# Exploring nanobody mutations against a Bacillales Nudix hydrolase

The target is a Nudix hydrolase domain-containing protein from Bacillales.

Target sequence: MGTRSCAAIIKDDLILMVRQTYKGNTFWTLPGGRIEPSEKPSDCAIRETKEETGLEIEIIDLVCAFFNETIDGLYYCYLGRVIGGKAELGTEPELSTDSQELKELRWFPISKMKNHKEVKRVLAFVREKQIVTKCRVLNLWS

Starting nanobody, numbered sequentially along the chain: EVQLVESGGGLVQAGGSLRLSCVASGITISSKQLAWYRQPPGNERDWVATIYRTRTFYADSVKGRFTVSRDNAKNTLYLQMNSLEPEDTATYYCWDDNAIIWGQGTLVTVSS

The predicted pose of the binder on its target:
Amino acid sequence: MGTRSCAAIIKDDLILMVRQTYKGNTFWTLPGGRIEPSEKPSDCAIRETKEETGLEIEIIDLVCAFFNETIDGLYYCYLGRVIGGKAELGTEPELSTDSQELKELRWFPISKMKNHKEVKRVLAFVREKQIVTKCRVLNLWS
Amino acid sequence: EVQLVESGGGLVQAGGSLRLSCVASGITISSKQLAWYRQPPGNERDWVATIYRTRTFYADSVKGRFTVSRDNAKNTLYLQMNSLEPEDTATYYCWDDNAIIWGQGTLVTVSS
């Protein structure tokens, strides 16, 4: 396995999620993927977001980094802001057999995703930043 | 409930050493993933180090200079910082991924 990097992209109180199906299991997750050799985790989050969703983003901050047992590697999550592009589902590998990766992308009200593990980390980060740097966080939430 | 309290920060000259502590309450660190982050003045928060069970991981910028460890009897996470540089100036935070909480931070200032 390898190190994964992803982006929490928030616009107008919505968070962008991609739906993945792999061997019959379907789940919503943040746009992201495996870090390439010599690639910075933040650059990976930007690249994978563009590849998967068509959106160009700038990194605002690092939400978290931790060791993920499932991938046997580090997991990075960044807070990103849209600076360009049009959201549309990208096609990673072409569907030819059982290698289906992405099925859907969708903007969710972030309040409706409160129980999603990745979103919980984003919310905890934003709450902590709101205590320290209130002006910046107000633009992401009410 | 679950609380993380950092301490040990302060002013130190370049080349010096500091040891940061993070005391956890409401959770047992022996079975948890814990991490150190830092936020330099005017910059975004950076990951520094992670400890998971017996495994440790470090950002390239601190590898060889910083050591993360824990004392299960004291429910405490440590960051030993050696060969400090002015670029290490930051507020240092600990993080518990299981409880998904941050500590309040401890300021480290490295003067040239």

Every structure and outcome described here is a computational prediction, not a measurement.

## Variant 1: F57S

Problem: The starting nanobody is the baseline. What does F57S, in its CDR2, do?

Solution: The predicted effect is strongly negative. Binder F57 rests against target F67 and L74, whereas the serine variant yields no reliable complex. A small polar side chain probably cannot cover this hydrophobic patch.

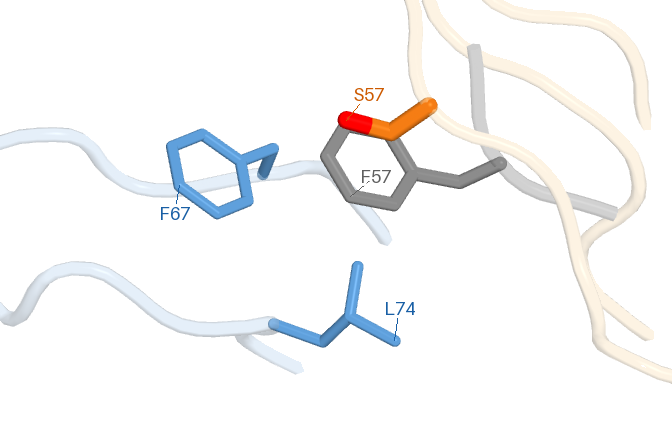
F57S beside target F67 and L74, with the old side chain gray, the new one orange and target residues blue. The close-ups each come from a single predicted structure, whose polar contacts are dashed; the text counts only contacts that most of the models share.

## Variant 2: Y52K

Problem: How does the nanobody respond to Y52K in CDR2?

Solution: The mutation has a large negative predicted effect. Binder Y52 lies against target F67 and E69 and hydrogen-bonds to the latter. With lysine, no dependable pose emerges. Its charge could suit E69, but apparently does not make up for the missing ring.

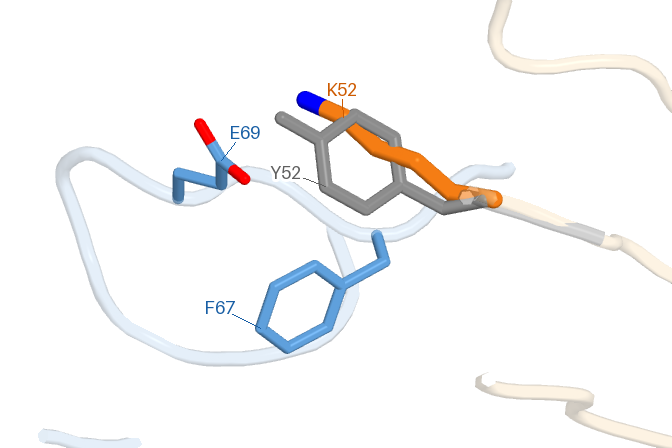
Y52K with target F67 and E69.

## Variant 3: Y52R

Problem: What happens with Y52R at the same position?

Solution: The predicted effect is negative, though less so than with lysine. The binding pose is again uncertain. Arginine's flat end may partly imitate a ring, but tyrosine seems better suited to meeting target F67 and E69 together.

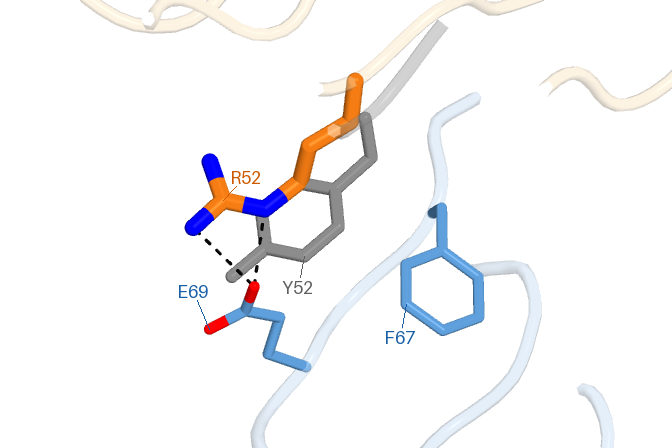
Y52R with target F67 and E69.

## Variant 4: R55Y

Problem: R55Y puts an aromatic ring elsewhere in CDR2. What follows?

Solution: A strongly negative effect is predicted. Binder R55 leans on target F67 and forms a salt bridge with target D72. Tyrosine cannot supply that charge pairing, which may explain why the variant has no reliable placement.

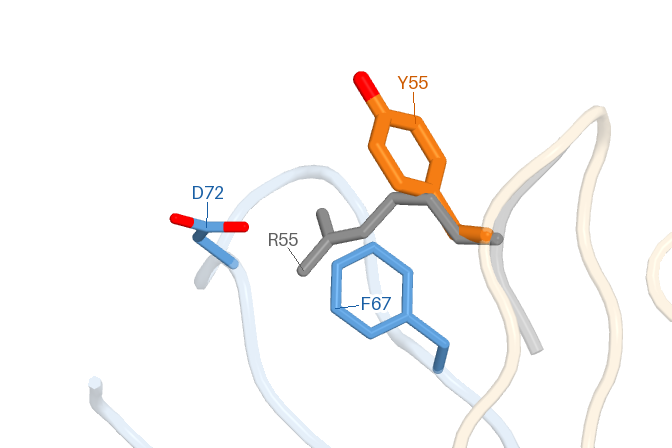
R55Y with target F67 and D72.

## Variant 5: W95Y

Problem: How does W95Y, in the binder's CDR3, compare with the baseline?

Solution: The predicted effect is positive, and W95Y joins the baseline. Tryptophan makes no consistent target contact, while tyrosine grazes target R121. Binder I100 also gains packing against target K117, so the smaller ring may help by letting CDR3 settle against the target's helix.

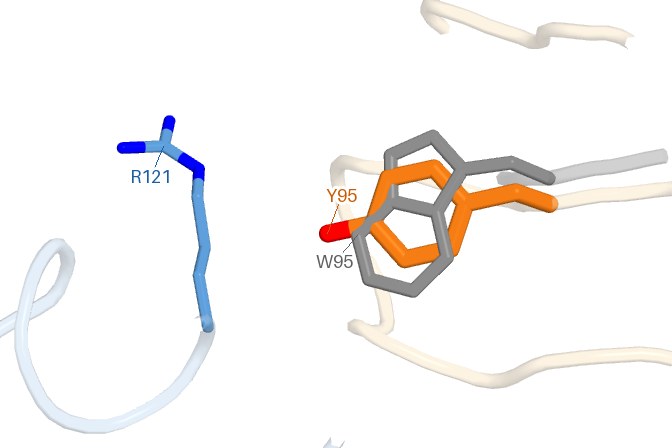
W95Y with target R121.

## Variant 6: R55N

Problem: What does the shorter, polar side chain of R55N do in CDR2?

Solution: For this variant the predicted effect is strongly negative. No convincing complex replaces the one in which arginine meets target F67 and D72. Asparagine, like tyrosine, is neutral, again suggesting that the salt bridge matters.

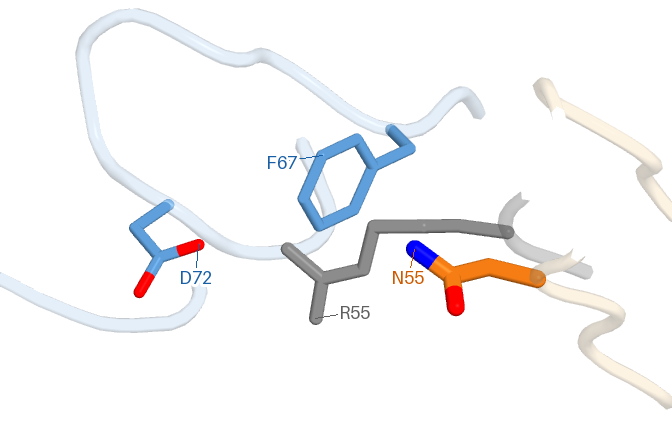
R55N with target F67 and D72.

## Variant 7: F57Y

Problem: F57Y adds a hydroxyl to a CDR2 ring. What is the result?

Solution: The predicted effect is negative and large. Phenylalanine sits against target F67 in the baseline, but tyrosine leaves the pose unresolved. Taken with F57S, this suggests a snug, nonpolar site where a hydroxyl lacks room or a partner.

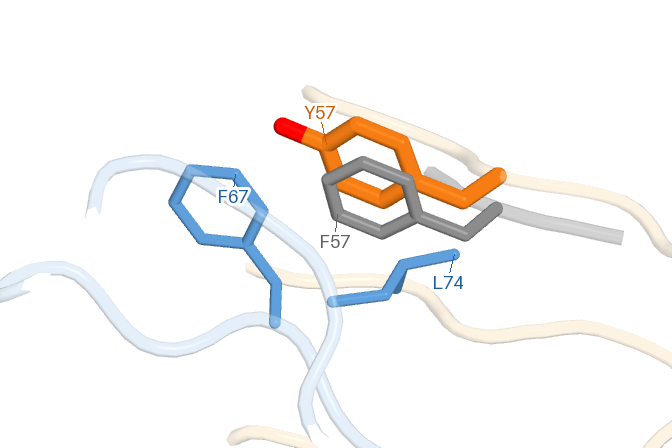
F57Y with target F67 and L74.

## Variant 8: K32H and T54D

Problem: What comes of combining K32H in CDR1 with T54D in CDR2?

Solution: Together they have a positive predicted effect, and both enter the baseline. Neither position touches the target consistently, before or after, so contacts do not explain the gain. Neither mutation can be credited alone.

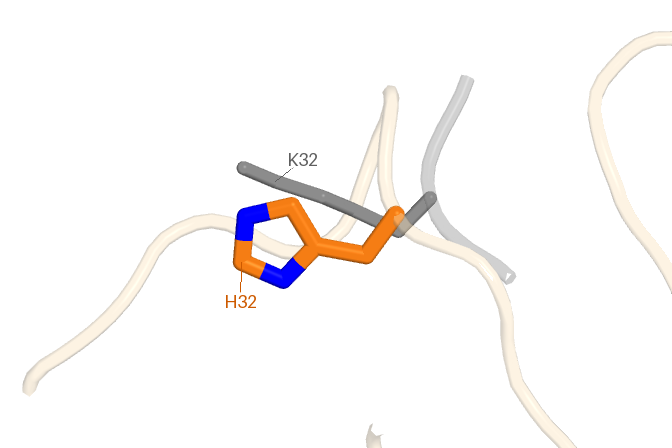
K32H, with no target residue close enough to be drawn.

## Variant 9: I100Q

Problem: How does I100Q, in CDR3, affect the design?

Solution: The predicted effect is sharply negative. Binder I100 nestles against K117, K120 and R121 on a target helix. Glutamine keeps K120 and R121 but loses K117. These charged residues have long hydrocarbon stems, which probably suit a branched hydrophobic partner better.

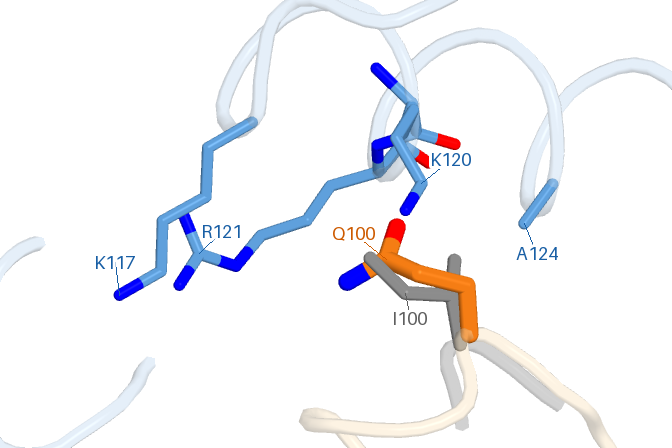
I100Q with target K117, K120, R121 and A124.

## Variant 10: Y52N and R53N

Problem: What happens when CDR2 takes both Y52N and R53N?

Solution: The pair has a strongly negative predicted effect. In the baseline, binder Y52 contacts target F67 and E69, and binder R53 forms a salt bridge with E69. The variant has no trustworthy pose. Losing either the ring or the charge could contribute, and their shares cannot be separated.

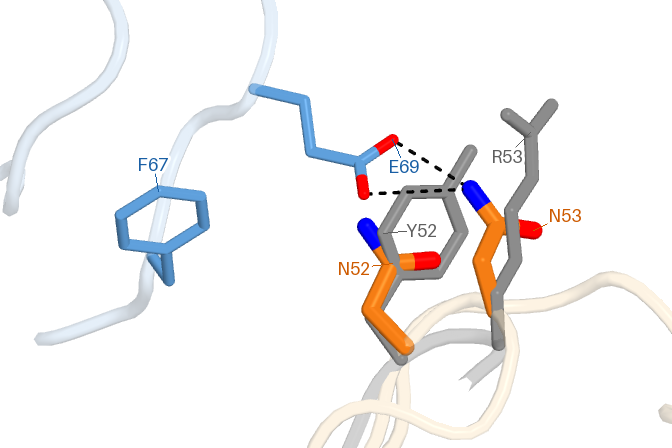
Y52N and R53N with target F67 and E69.

## Variant 11: Q33L

Problem: Q33L makes a CDR1 position hydrophobic. How does it fare?

Solution: A large negative effect is predicted. Binder Q33 lies against target F66 and F67 and hydrogen-bonds to the F67 backbone. Leucine gives no reliable complex. Although it might suit the rings, its side chain cannot make that hydrogen bond, a likely reason for the decline.

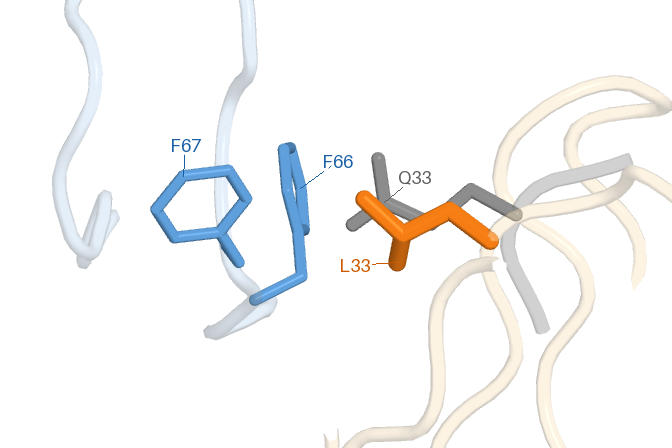
Q33L with target F66 and F67.

## Variant 12: D97R

Problem: What does reversing a CDR3 charge with D97R do?

Solution: Its predicted effect is strongly negative. Binder D97 touches target F66 and forms salt bridges with target K117 and R121. Arginine keeps the F66 contact but loses the bridges and brings positive charge near R121, probably causing repulsion. Binder W47 gains contact with target Y76, while binder F57 and I100 lose target M1 and K117, respectively.

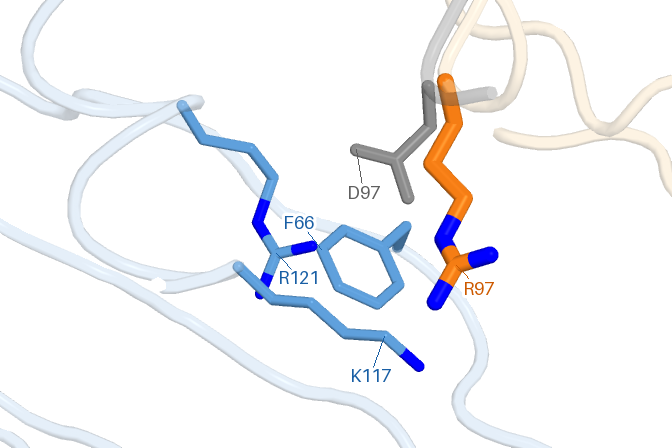
D97R with target F66, K117 and R121.

## Variant 13: R55K

Problem: How does R55K, in CDR2, compare with the baseline?

Solution: The predicted effect is essentially neutral, and the baseline keeps arginine. Lysine preserves both the packing on target F67 and the salt bridge with target D72. Elsewhere, binder T50 gains a hydrogen bond to the target's A65 backbone, and binder D97 packs against target R121. Given the tyrosine and asparagine results, a long, positive side chain appears to be what counts.

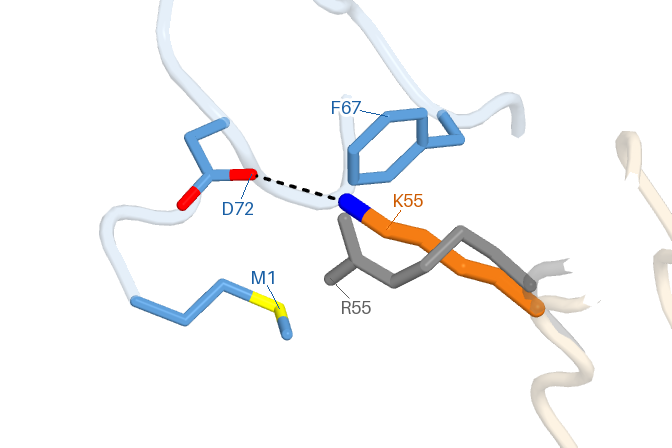
R55K with target M1, F67 and D72.

## Variant 14: I100E

Problem: What follows when I100E places an acid in CDR3?

Solution: The effect is predicted to be strongly negative. Glutamate touches target K120 and forms a salt bridge with it, but gives up isoleucine's packing on target K117 and R121. Binder D97 gains packing on R121, and binder F57 loses target M1. As with glutamine, reduced hydrophobic coverage is the likely cost, and charge pairing does not offset it.

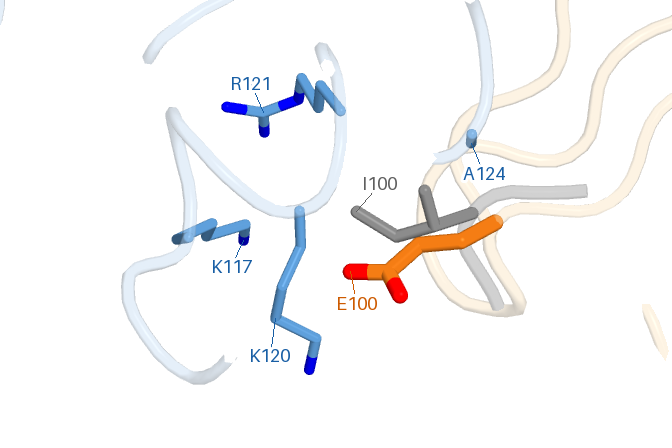
I100E with target K117, K120, R121 and A124.

## Variant 15: Q33E

Problem: Q33E swaps an amide for an acid in CDR1. What is the outcome?

Solution: Here the predicted effect is heavily negative. Glutamate retains the modelled contacts with target F66 and F67, including the backbone hydrogen bond, although binder F57 loses target M1. The contacts hardly explain so large a drop. Burying a charge beside aromatic rings is one possible cause.

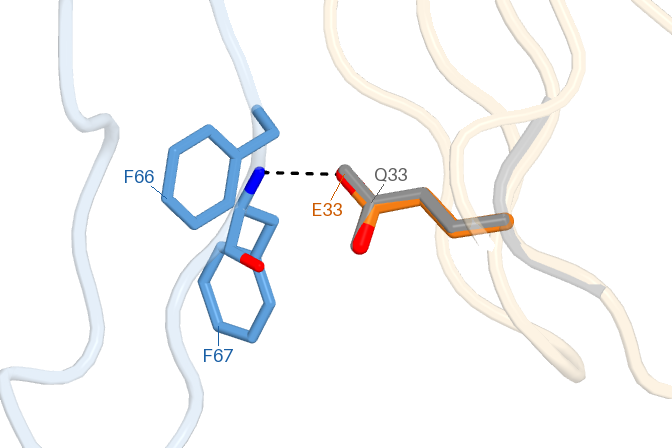
Q33E with target F66 and F67.

## Variant 16: Y95Q

Problem: How does the design respond to Y95Q in CDR3?

Solution: The mutation carries a large negative predicted effect. Binder Y95 only brushes target C64 and R121, yet glutamine leaves the complex without a dependable pose. Since tryptophan also supports a pose, an aromatic ring here may help shape the nanobody's binding surface.

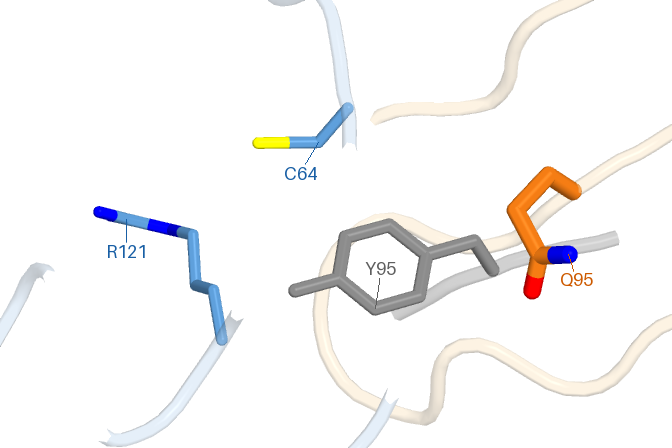
Y95Q with target C64 and R121.

## Variant 17: Q33S

Problem: What does shortening the CDR1 side chain with Q33S do?

Solution: The predicted effect is negative, but milder than for leucine or glutamate. Serine keeps the hydrogen bond to the target's F67 backbone while losing the packing on F66 and F67. Binder T50 picks up contact with those target residues, and binder F57 loses target M1. Glutamine seems to suit the site by combining reach, hydrogen bonding and neutrality.

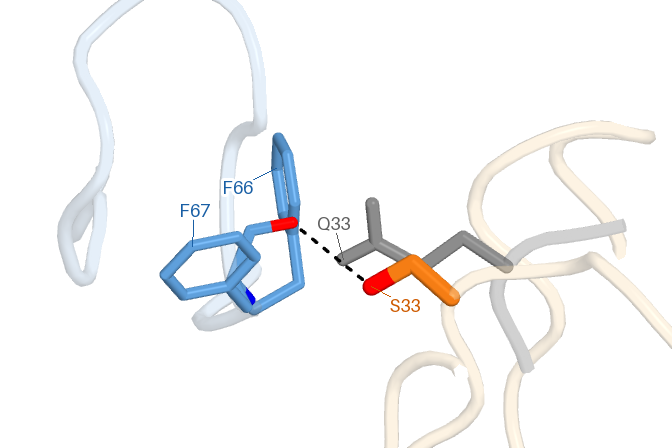
Q33S with target F66 and F67.

## Variant 18: T50I

Problem: How does T50I, in CDR2, affect the design?

Solution: A positive effect is predicted, and T50I joins the baseline. Threonine only skims target A65, whereas isoleucine packs against it. Binder W47 also gains contact with target Y76, though binder R45 loses its backbone hydrogen bond to target D61. The larger nonpolar side chain probably fills space over the target's strand.

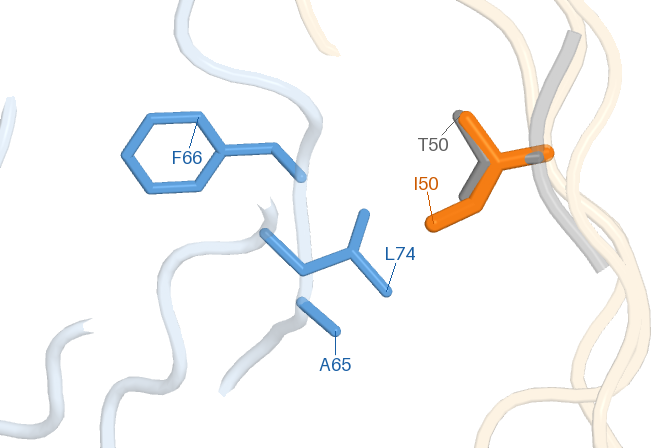
T50I with target A65, F66 and L74.

## What the target wants from a binder

The best design carries K32H, T50I, T54D and W95Y. Its predicted improvement over the start is large, and its interface is modelled with confidence.

Final nanobody: EVQLVESGGGLVQAGGSLRLSCVASGITISSHQLAWYRQPPGNERDWVAIIYRDRTFYADSVKGRFTVSRDNAKNTLYLQMNSLEPEDTATYYCYDDNAIIWGQGTLVTVSS

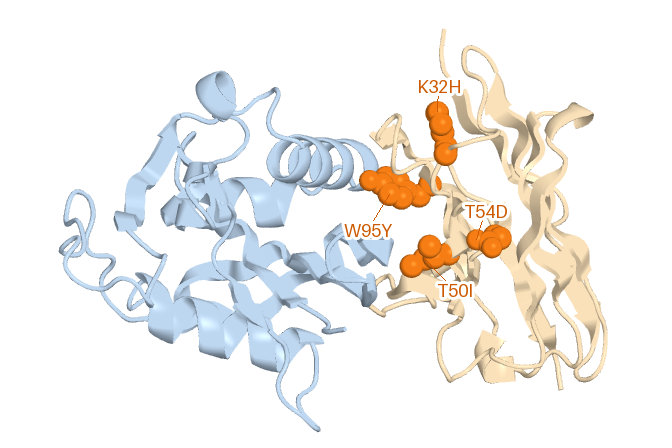
The final complex, with the target pale blue, the binder pale orange and side chains that differ from the start as orange spheres.

Over the target strands bearing A65, F66, F67 and L74, the predictions favor close packing: isoleucine at binder position 50, phenylalanine at 57, and a neutral glutamine at 33 that also hydrogen-bonds to the backbone. At the acidic edge, they favor tyrosine at 52 against target F67 and E69, and arginine or lysine at 55 for target D72. Binder R53 also pairs with E69, though it is never tested alone.

Along the target's basic helix, the predictions favor aspartate at binder position 97 for K117 and R121, hydrophobic isoleucine at 100 against the side-chain stems, and tyrosine nearby at 95. H32 and D54 are favored as a pair, for reasons the contacts do not reveal.

The framework completes the modelled interface, although no variant tests it. Binder Y37 meets target C64 and the A65 backbone, and W47 covers target A65, L74 and Y76. Binder R45 rests on target F125 and K129, and W102 on target A124 and E128.

The predictions disfavor losing the binder's rings at 52, 57 or 95, adding a hydroxyl at 57, neutralizing 55, reversing the charge at 97, making 100 polar, or giving 33 a hydrophobic, acidic or short side chain.